Minibinder design against a Suppressor of fused-like domain

The target was a Suppressor of fused-like domain-containing protein from Eubacteriales.

Target sequence: MDINKIIAKKELEVIGGKPKVFRYWDEKEKKSIDIMSCIDRPYTGVMSCATIGLSEYDIGMLSDNKKLRLELLGACDVTEELFPNIVSTTAFEIMERDNCGYGHIIPNVIQQYIYDCEMKHVYLVNPFLWNGFKSIEFEDRKVAWLLIIPISNEEKDYALVNGWNALETKFEEADIDIFNLRRKSIV

Starting binder sequence: MRRVEFEFSDIEDPLEQLEAALDASKLYEKWRKRLGLSSDDDVVVIEDVDDDEDLEEKLRRAFRERR

All structures and binding effects described here were computed, not measured.

The first design, Leu15Gln, left predicted affinity essentially unchanged. Leu15, in the binder's first helix, lay against target Lys9 and Leu12. Glutamine kept both contacts and added a hydrogen bond to the Lys9 backbone, so the site appeared to tolerate a polar side chain. The starting binder remained the parent sequence.

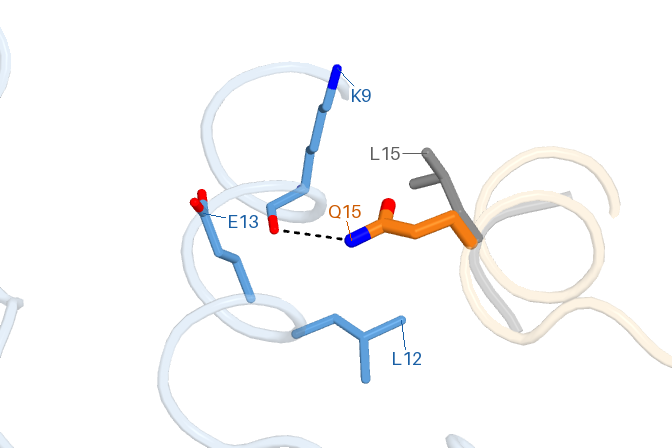
Leu15Gln beside target Lys9, Leu12 and Glu13, with the old side chain gray, the new one orange and target residues blue. The close-ups each come from a single predicted structure, whose polar contacts are dashed; only those that persist from model to model count as bonds in the text.

Phe6Tyr/Leu18Arg came out far behind in the prediction. In the binder's first strand, Phe6 had paired backbone to backbone with target Val21, while helical Leu18 had rested on target Ala8, Leu12 and Met36. The binder now adopted a different pose, with Tyr6 making no lasting contact and Arg18 hydrogen bonding to target Asn126, Phe133 and Trp145. A charge probably suited the original nonpolar patch poorly, although neither replacement was tested alone.

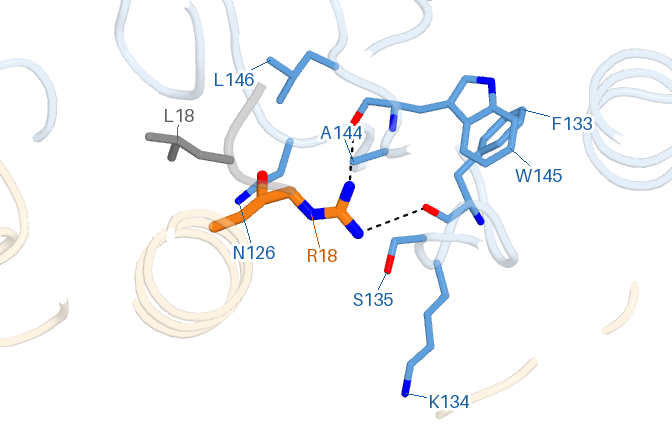
Leu18Arg near target Asn126, Phe133 and Trp145, with the old binder laid onto the new pose.

Arg2Lys/Lys26Arg was predicted to strengthen binding and became the parent sequence. Lys2 kept the strand's backbone pairing with target Trp25, though it lost arginine's packing against that residue. In the helix, Lys26 had only grazed target Asp2 and Arg23, whereas Arg26 formed a salt bridge with Asp2. That bridge may have helped, but the gain could not be assigned to either replacement.

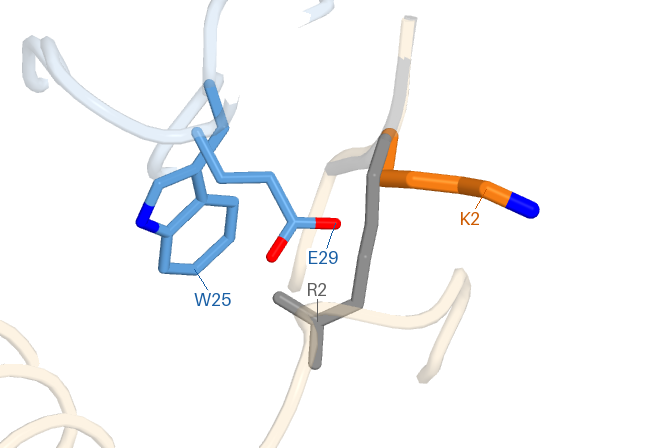
Arg2Lys with target Trp25 and Glu29.

With Ser25Gln, predicted affinity was lower. The small hydroxyl of this helical serine had hydrogen bonded to target Arg23 and Asp34. Glutamine lost those side-chain bonds, keeping a backbone bond and packing with Arg23, and binder Phe6 no longer paired with target Val21. The longer side chain probably did not fit the space, and the parent sequence was retained.

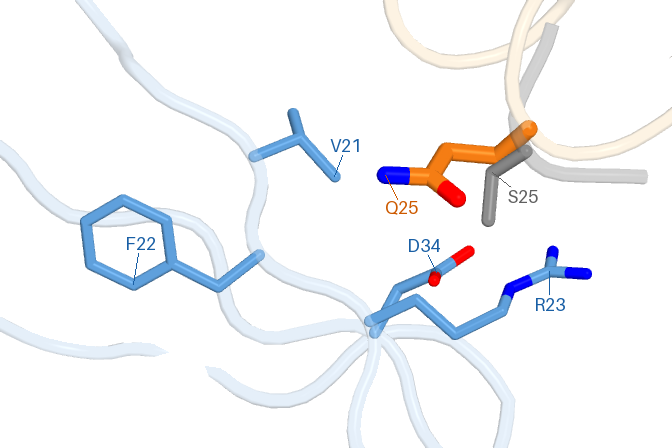
Ser25Gln among target Val21, Phe22, Arg23 and Asp34.

Ser39Ala came out ahead in the prediction and was carried forward. Ser39, in a binder loop, had touched target Trp25 and hydrogen bonded to target Glu29 through both backbone and side chain. Alanine kept the backbone bond and nestled against both residues. The hydroxyl thus seemed dispensable, perhaps because a methyl group is easier to remove from water beside an aromatic ring.

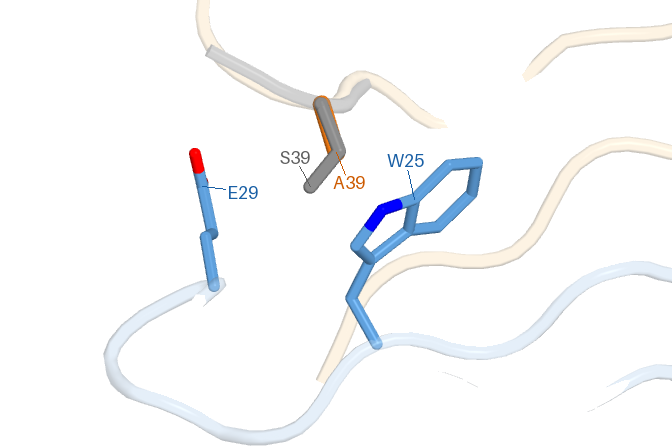
Ser39Ala with target Trp25 and Glu29.

Leu15Val made no appreciable difference to predicted binding and was not kept. The shorter valine still touched target Lys9 but no longer reached Leu12, while binder Glu19 gained a salt bridge to Lys9. Together with the glutamine result, this suggested a permissive position.

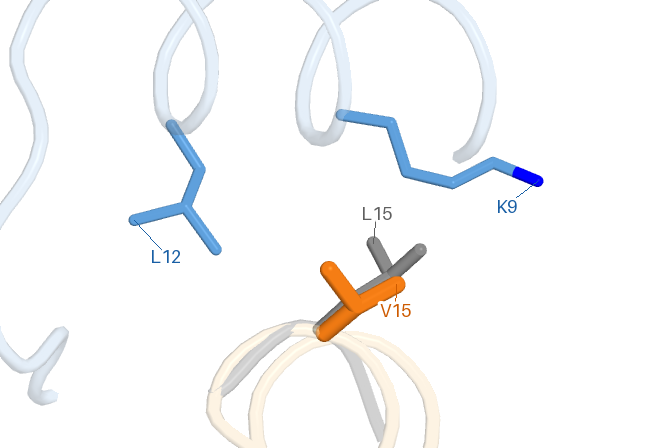
Leu15Val beside target Lys9 and Leu12.

Arg3Gln/Ala21Gly was predicted to weaken binding and was set aside. In the strand, Arg3 had lain across target Phe22 and Tyr24 and hydrogen bonded to the latter; glutamine kept only the Tyr24 packing. In the helix, glycine lacked the methyl group that had met target Val21, and glycine also tends to destabilize helices. Either loss could have outweighed the new salt bridges from binder Lys2 to target Glu29 and binder Glu5 to target Lys20.

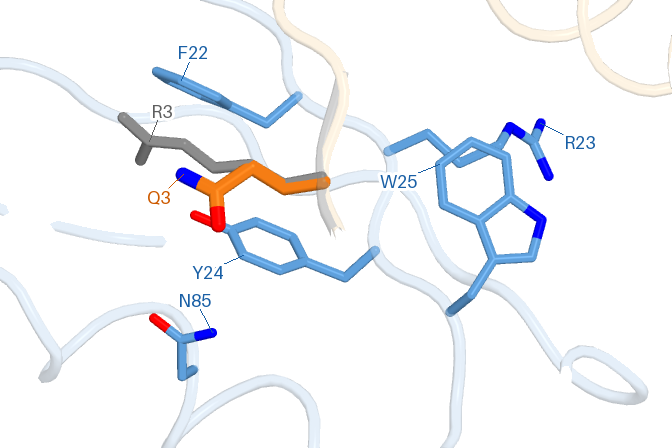
Arg3Gln with target Phe22, Arg23, Tyr24 and Trp25.

For Glu19Leu/Asp40Glu, predicted affinity was higher, and this design became the parent sequence. Helical position 19 lay against target Lys5 before and after, and loop position 40 had no persistent target contact in either form. Elsewhere, binder Met1 gained contact with target Ser88, and binder Asp23 no longer sat near the like charge of target Asp2. Leucine may have suited the hydrocarbon stem of Lys5, but the individual contributions were unresolved.

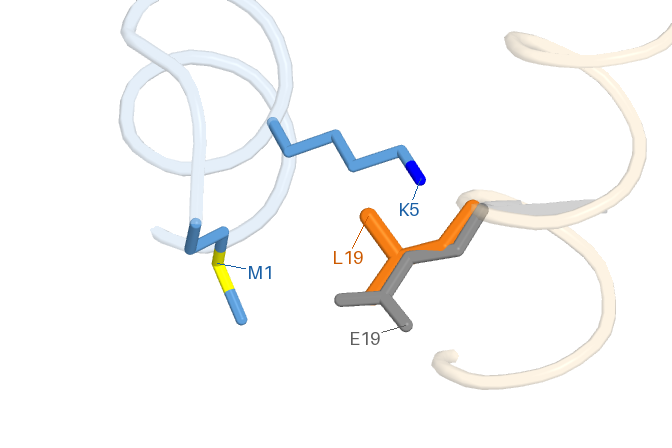
Glu19Leu near target Met1 and Lys5.

Glu5Leu came out level with the parent sequence in the prediction and was not adopted. Leucine preserved this strand position's contact with target Phe22 and added one with Lys20. Binder Met1, however, lost its contacts with target Glu27 and Ser88. The extra nonpolar surface brought no evident net benefit.

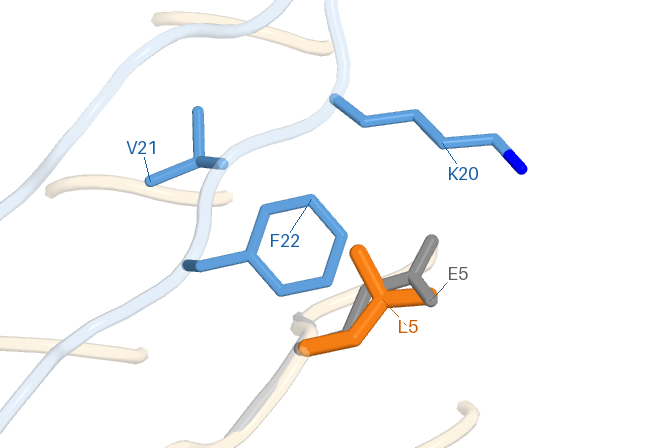
Glu5Leu with target Lys20, Val21 and Phe22.

Leu35Phe came out behind in the prediction, leaving the parent sequence in place. Neither side chain at this helix position made lasting contact with the target, so the interface did not explain the result. The larger ring may have disturbed the binder's own fold.

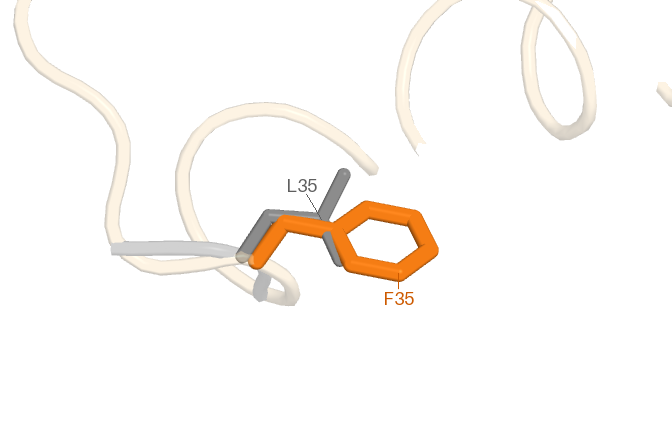
Leu35Phe, with no target residue close enough to be drawn.

With Ala21His, predicted affinity was much lower. Alanine had touched only target Val21, whereas histidine also reached Phe22 and hydrogen bonded to Asp34. Meanwhile binder Met1 shifted from target Glu27, Asn85 and Ser88 toward Trp25 and Tyr113. The ring was probably too bulky for a spot where the helix approached the target closely, and alanine was retained.

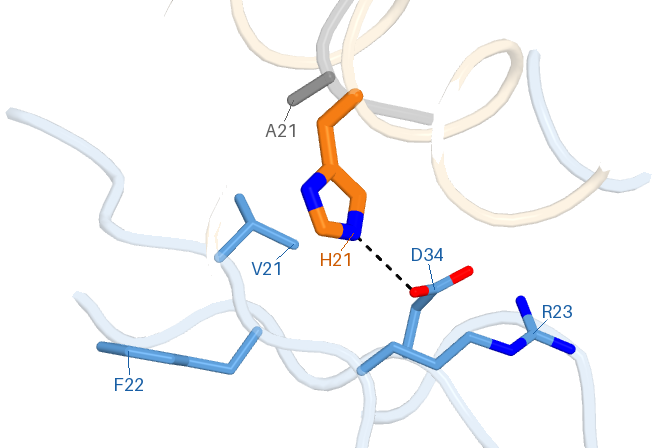
Ala21His among target Val21, Phe22, Arg23 and Asp34.

Leu18Ile/Arg32Tyr was predicted to weaken binding greatly and was discarded. Isoleucine, which branches nearer the backbone, met target Pro19 and Val21 in place of Ala8, Leu12 and Met36. Further along the helix, Tyr32 stayed against target Trp25 but exchanged arginine's salt bridge with target Glu29 for a hydrogen bond. Binder Ser25 and Ala39 also lost their backbone bonds to the target. Both replacements could have contributed.

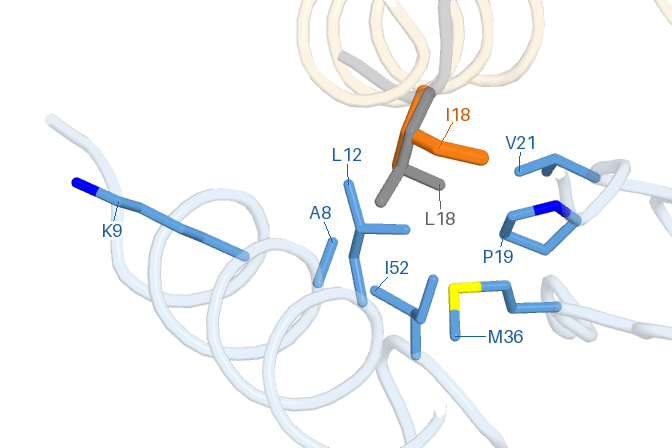
Leu18Ile among target Ala8, Leu12, Pro19, Val21 and Met36.

Leu18Trp fell far behind the parent sequence in the prediction and was not kept. Tryptophan retained leucine's partners, reached target Pro19, Val21 and Ile52 as well, and hydrogen bonded to the Ala8 backbone. However, binder Pro14 lost contact with target Pro19, and binder Arg26 came near the like charge of target Arg23. The site seemed to need leucine's particular shape more than additional contact.

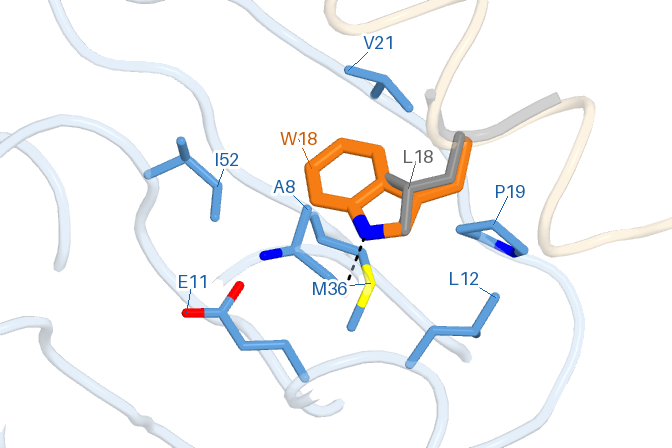
Leu18Trp among target Ala8, Leu12, Pro19, Val21, Met36 and Ile52.

Predicted affinity for Leu18Phe/Arg32Met was much lower, and the parent sequence stood. Phenylalanine spread over the same target residues as tryptophan, and binder Pro14 again parted from target Pro19. Met32 held neither of arginine's contacts, with target Trp25 and Glu29. Crowding at position 18 and the lost salt bridge were both plausible causes.

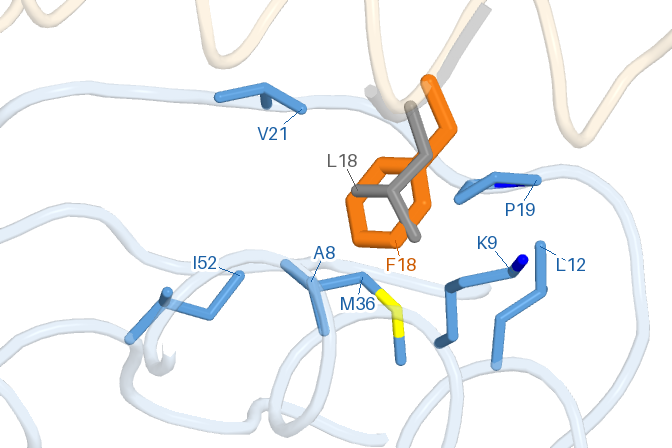
Leu18Phe among target Ala8, Leu12, Pro19, Val21, Met36 and Ile52.

Lys2Tyr was predicted to weaken binding, so lysine stayed. The backbone pairing with target Trp25 survived, but the ring added no contact, and neighboring Met1 lost its hold on target Glu27 and Ser88. Since the same Met1 losses had accompanied Glu5Leu without a penalty, the contacts did not fully explain this result. Removing a positive charge near target Glu29 may have mattered.

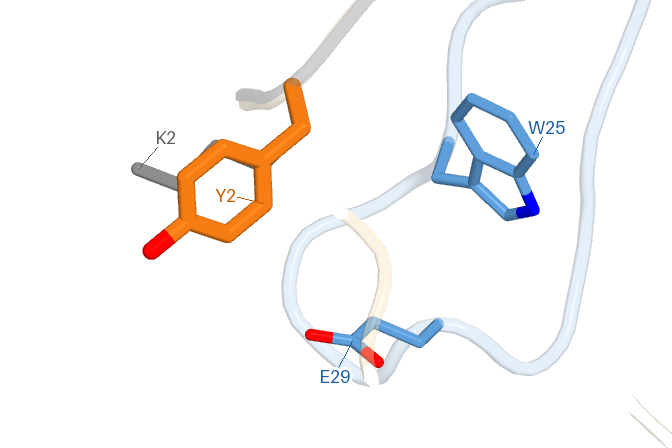
Lys2Tyr with target Trp25 and Glu29.

Met1Phe/Arg3Val came out behind in the prediction and was dropped. At the binder's N-terminus, Met1 had fitted among target Tyr24, Asn85, Ser88 and Phe92, with a backbone hydrogen bond to Glu27. The stiffer phenylalanine touched only target Tyr113. Val3 still met target Phe22 and Tyr24 but could not supply arginine's hydrogen bond. Either change might have accounted for the decline.

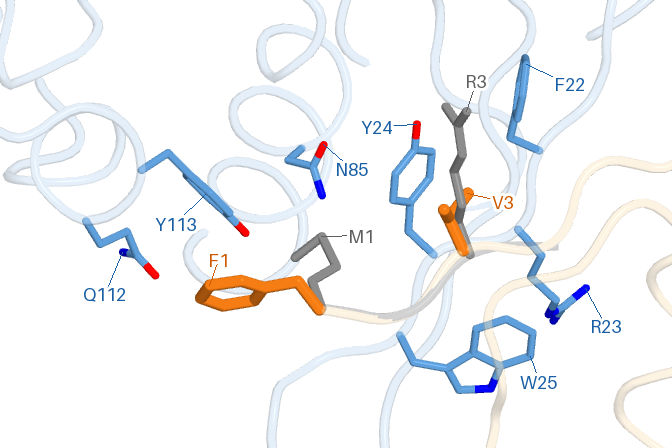
Met1Phe/Arg3Val with target Phe22, Tyr24, Trp25, Asn85 and Tyr113.

Met1Asn/Glu29Tyr gave a much lower predicted affinity and was also left out. Asparagine hydrogen bonded to target Asn85, Ser88, Thr89 and Tyr113 but gave up methionine's aromatic partners, Tyr24 and Phe92. In the binder's helix, Glu29 had lain against target Arg23 and Trp25 and hydrogen bonded to the latter; tyrosine kept only the Arg23 contact. The new polar bonds apparently could not offset the combined losses.

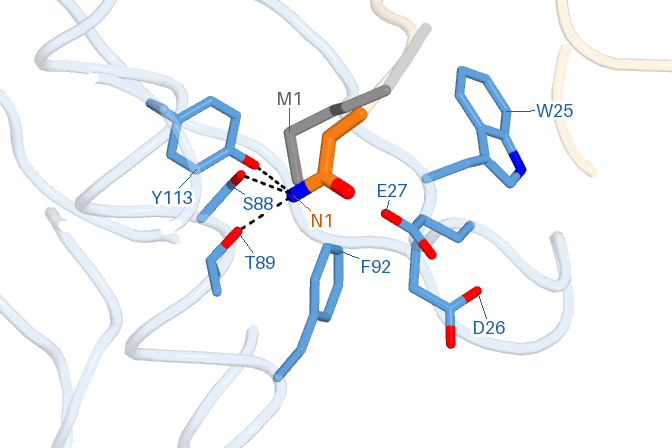
Met1Asn near target Trp25, Ser88, Thr89, Phe92 and Tyr113.

Arg32Tyr alone was predicted to weaken binding and was not adopted. Tyrosine touched and hydrogen bonded to both target Trp25 and Glu29, but the salt bridge was gone, and binder Met1 lost contact with target Tyr24, Glu27 and Ser88. A positive charge therefore seemed preferable here. The decline was smaller than for Leu18Ile/Arg32Tyr, suggesting that isoleucine had carried its own penalty.

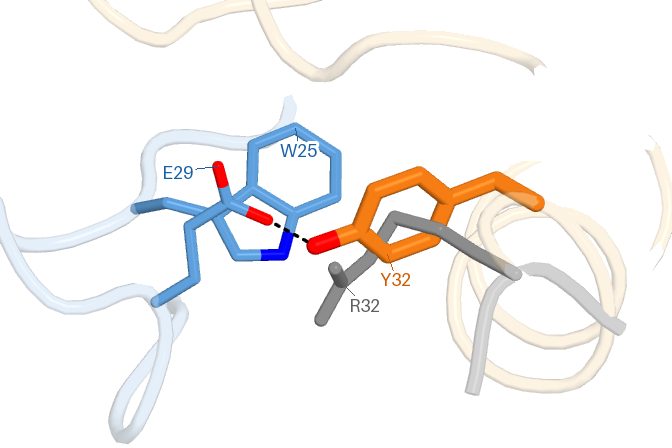
Arg32Tyr with target Trp25 and Glu29.

The best design overall was Arg2Lys/Glu19Leu/Lys26Arg/Ser39Ala/Asp40Glu. It came out far ahead of the starting binder in the prediction, and its interface was modelled with confidence.

Final binder sequence: MKRVEFEFSDIEDPLEQLLAALDASRLYEKWRKRLGLSAEDDVVVIEDVDDDEDLEEKLRRAFRERR

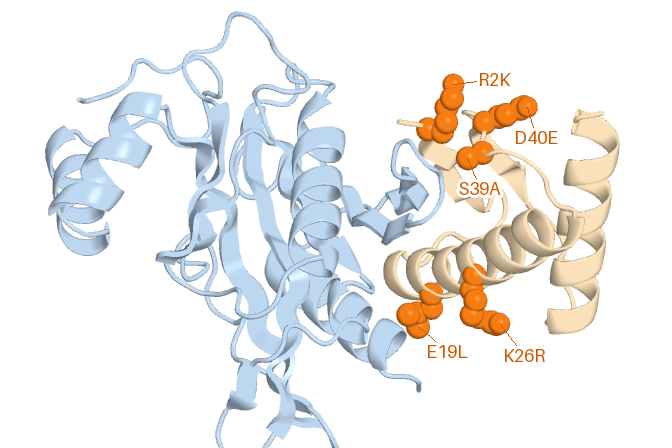
The final complex, with the target pale blue, the binder pale orange and side chains that differ from the start as orange spheres.

Overall, the predictions favored a binder that paired a strand with the target and laid a helix alongside it. Binder residues 2, 4 and 6 supplied backbone bonds to target Trp25, Arg23 and Val21. In the helix, the preferred residues were leucine at 18 for the nonpolar patch of target Ala8, Leu12 and Met36, alanine at 21 against target Val21, and serine at 25 for target Arg23 and Asp34. Binder Leu22 and Asp23, never varied, added packing with target Ile52 and a salt bridge with target Lys5.

Around target Trp25 and Glu29, the predictions favored a positive arginine at binder position 32 and a small nonpolar alanine at 39. A flexible methionine at binder position 1, arginine at 3 and glutamate at 29 also appeared worth keeping, while Arg26 and Leu19 belonged to improved designs, although all of these were changed only in pairs. Binder positions 5 and 15 tolerated the alternatives tried. The predictions argued against larger side chains at 18, 21 and 25 and aromatic rings at 2, 32 and 35. Extra contacts at the expense of fit or charge pairing generally came with weaker predicted binding.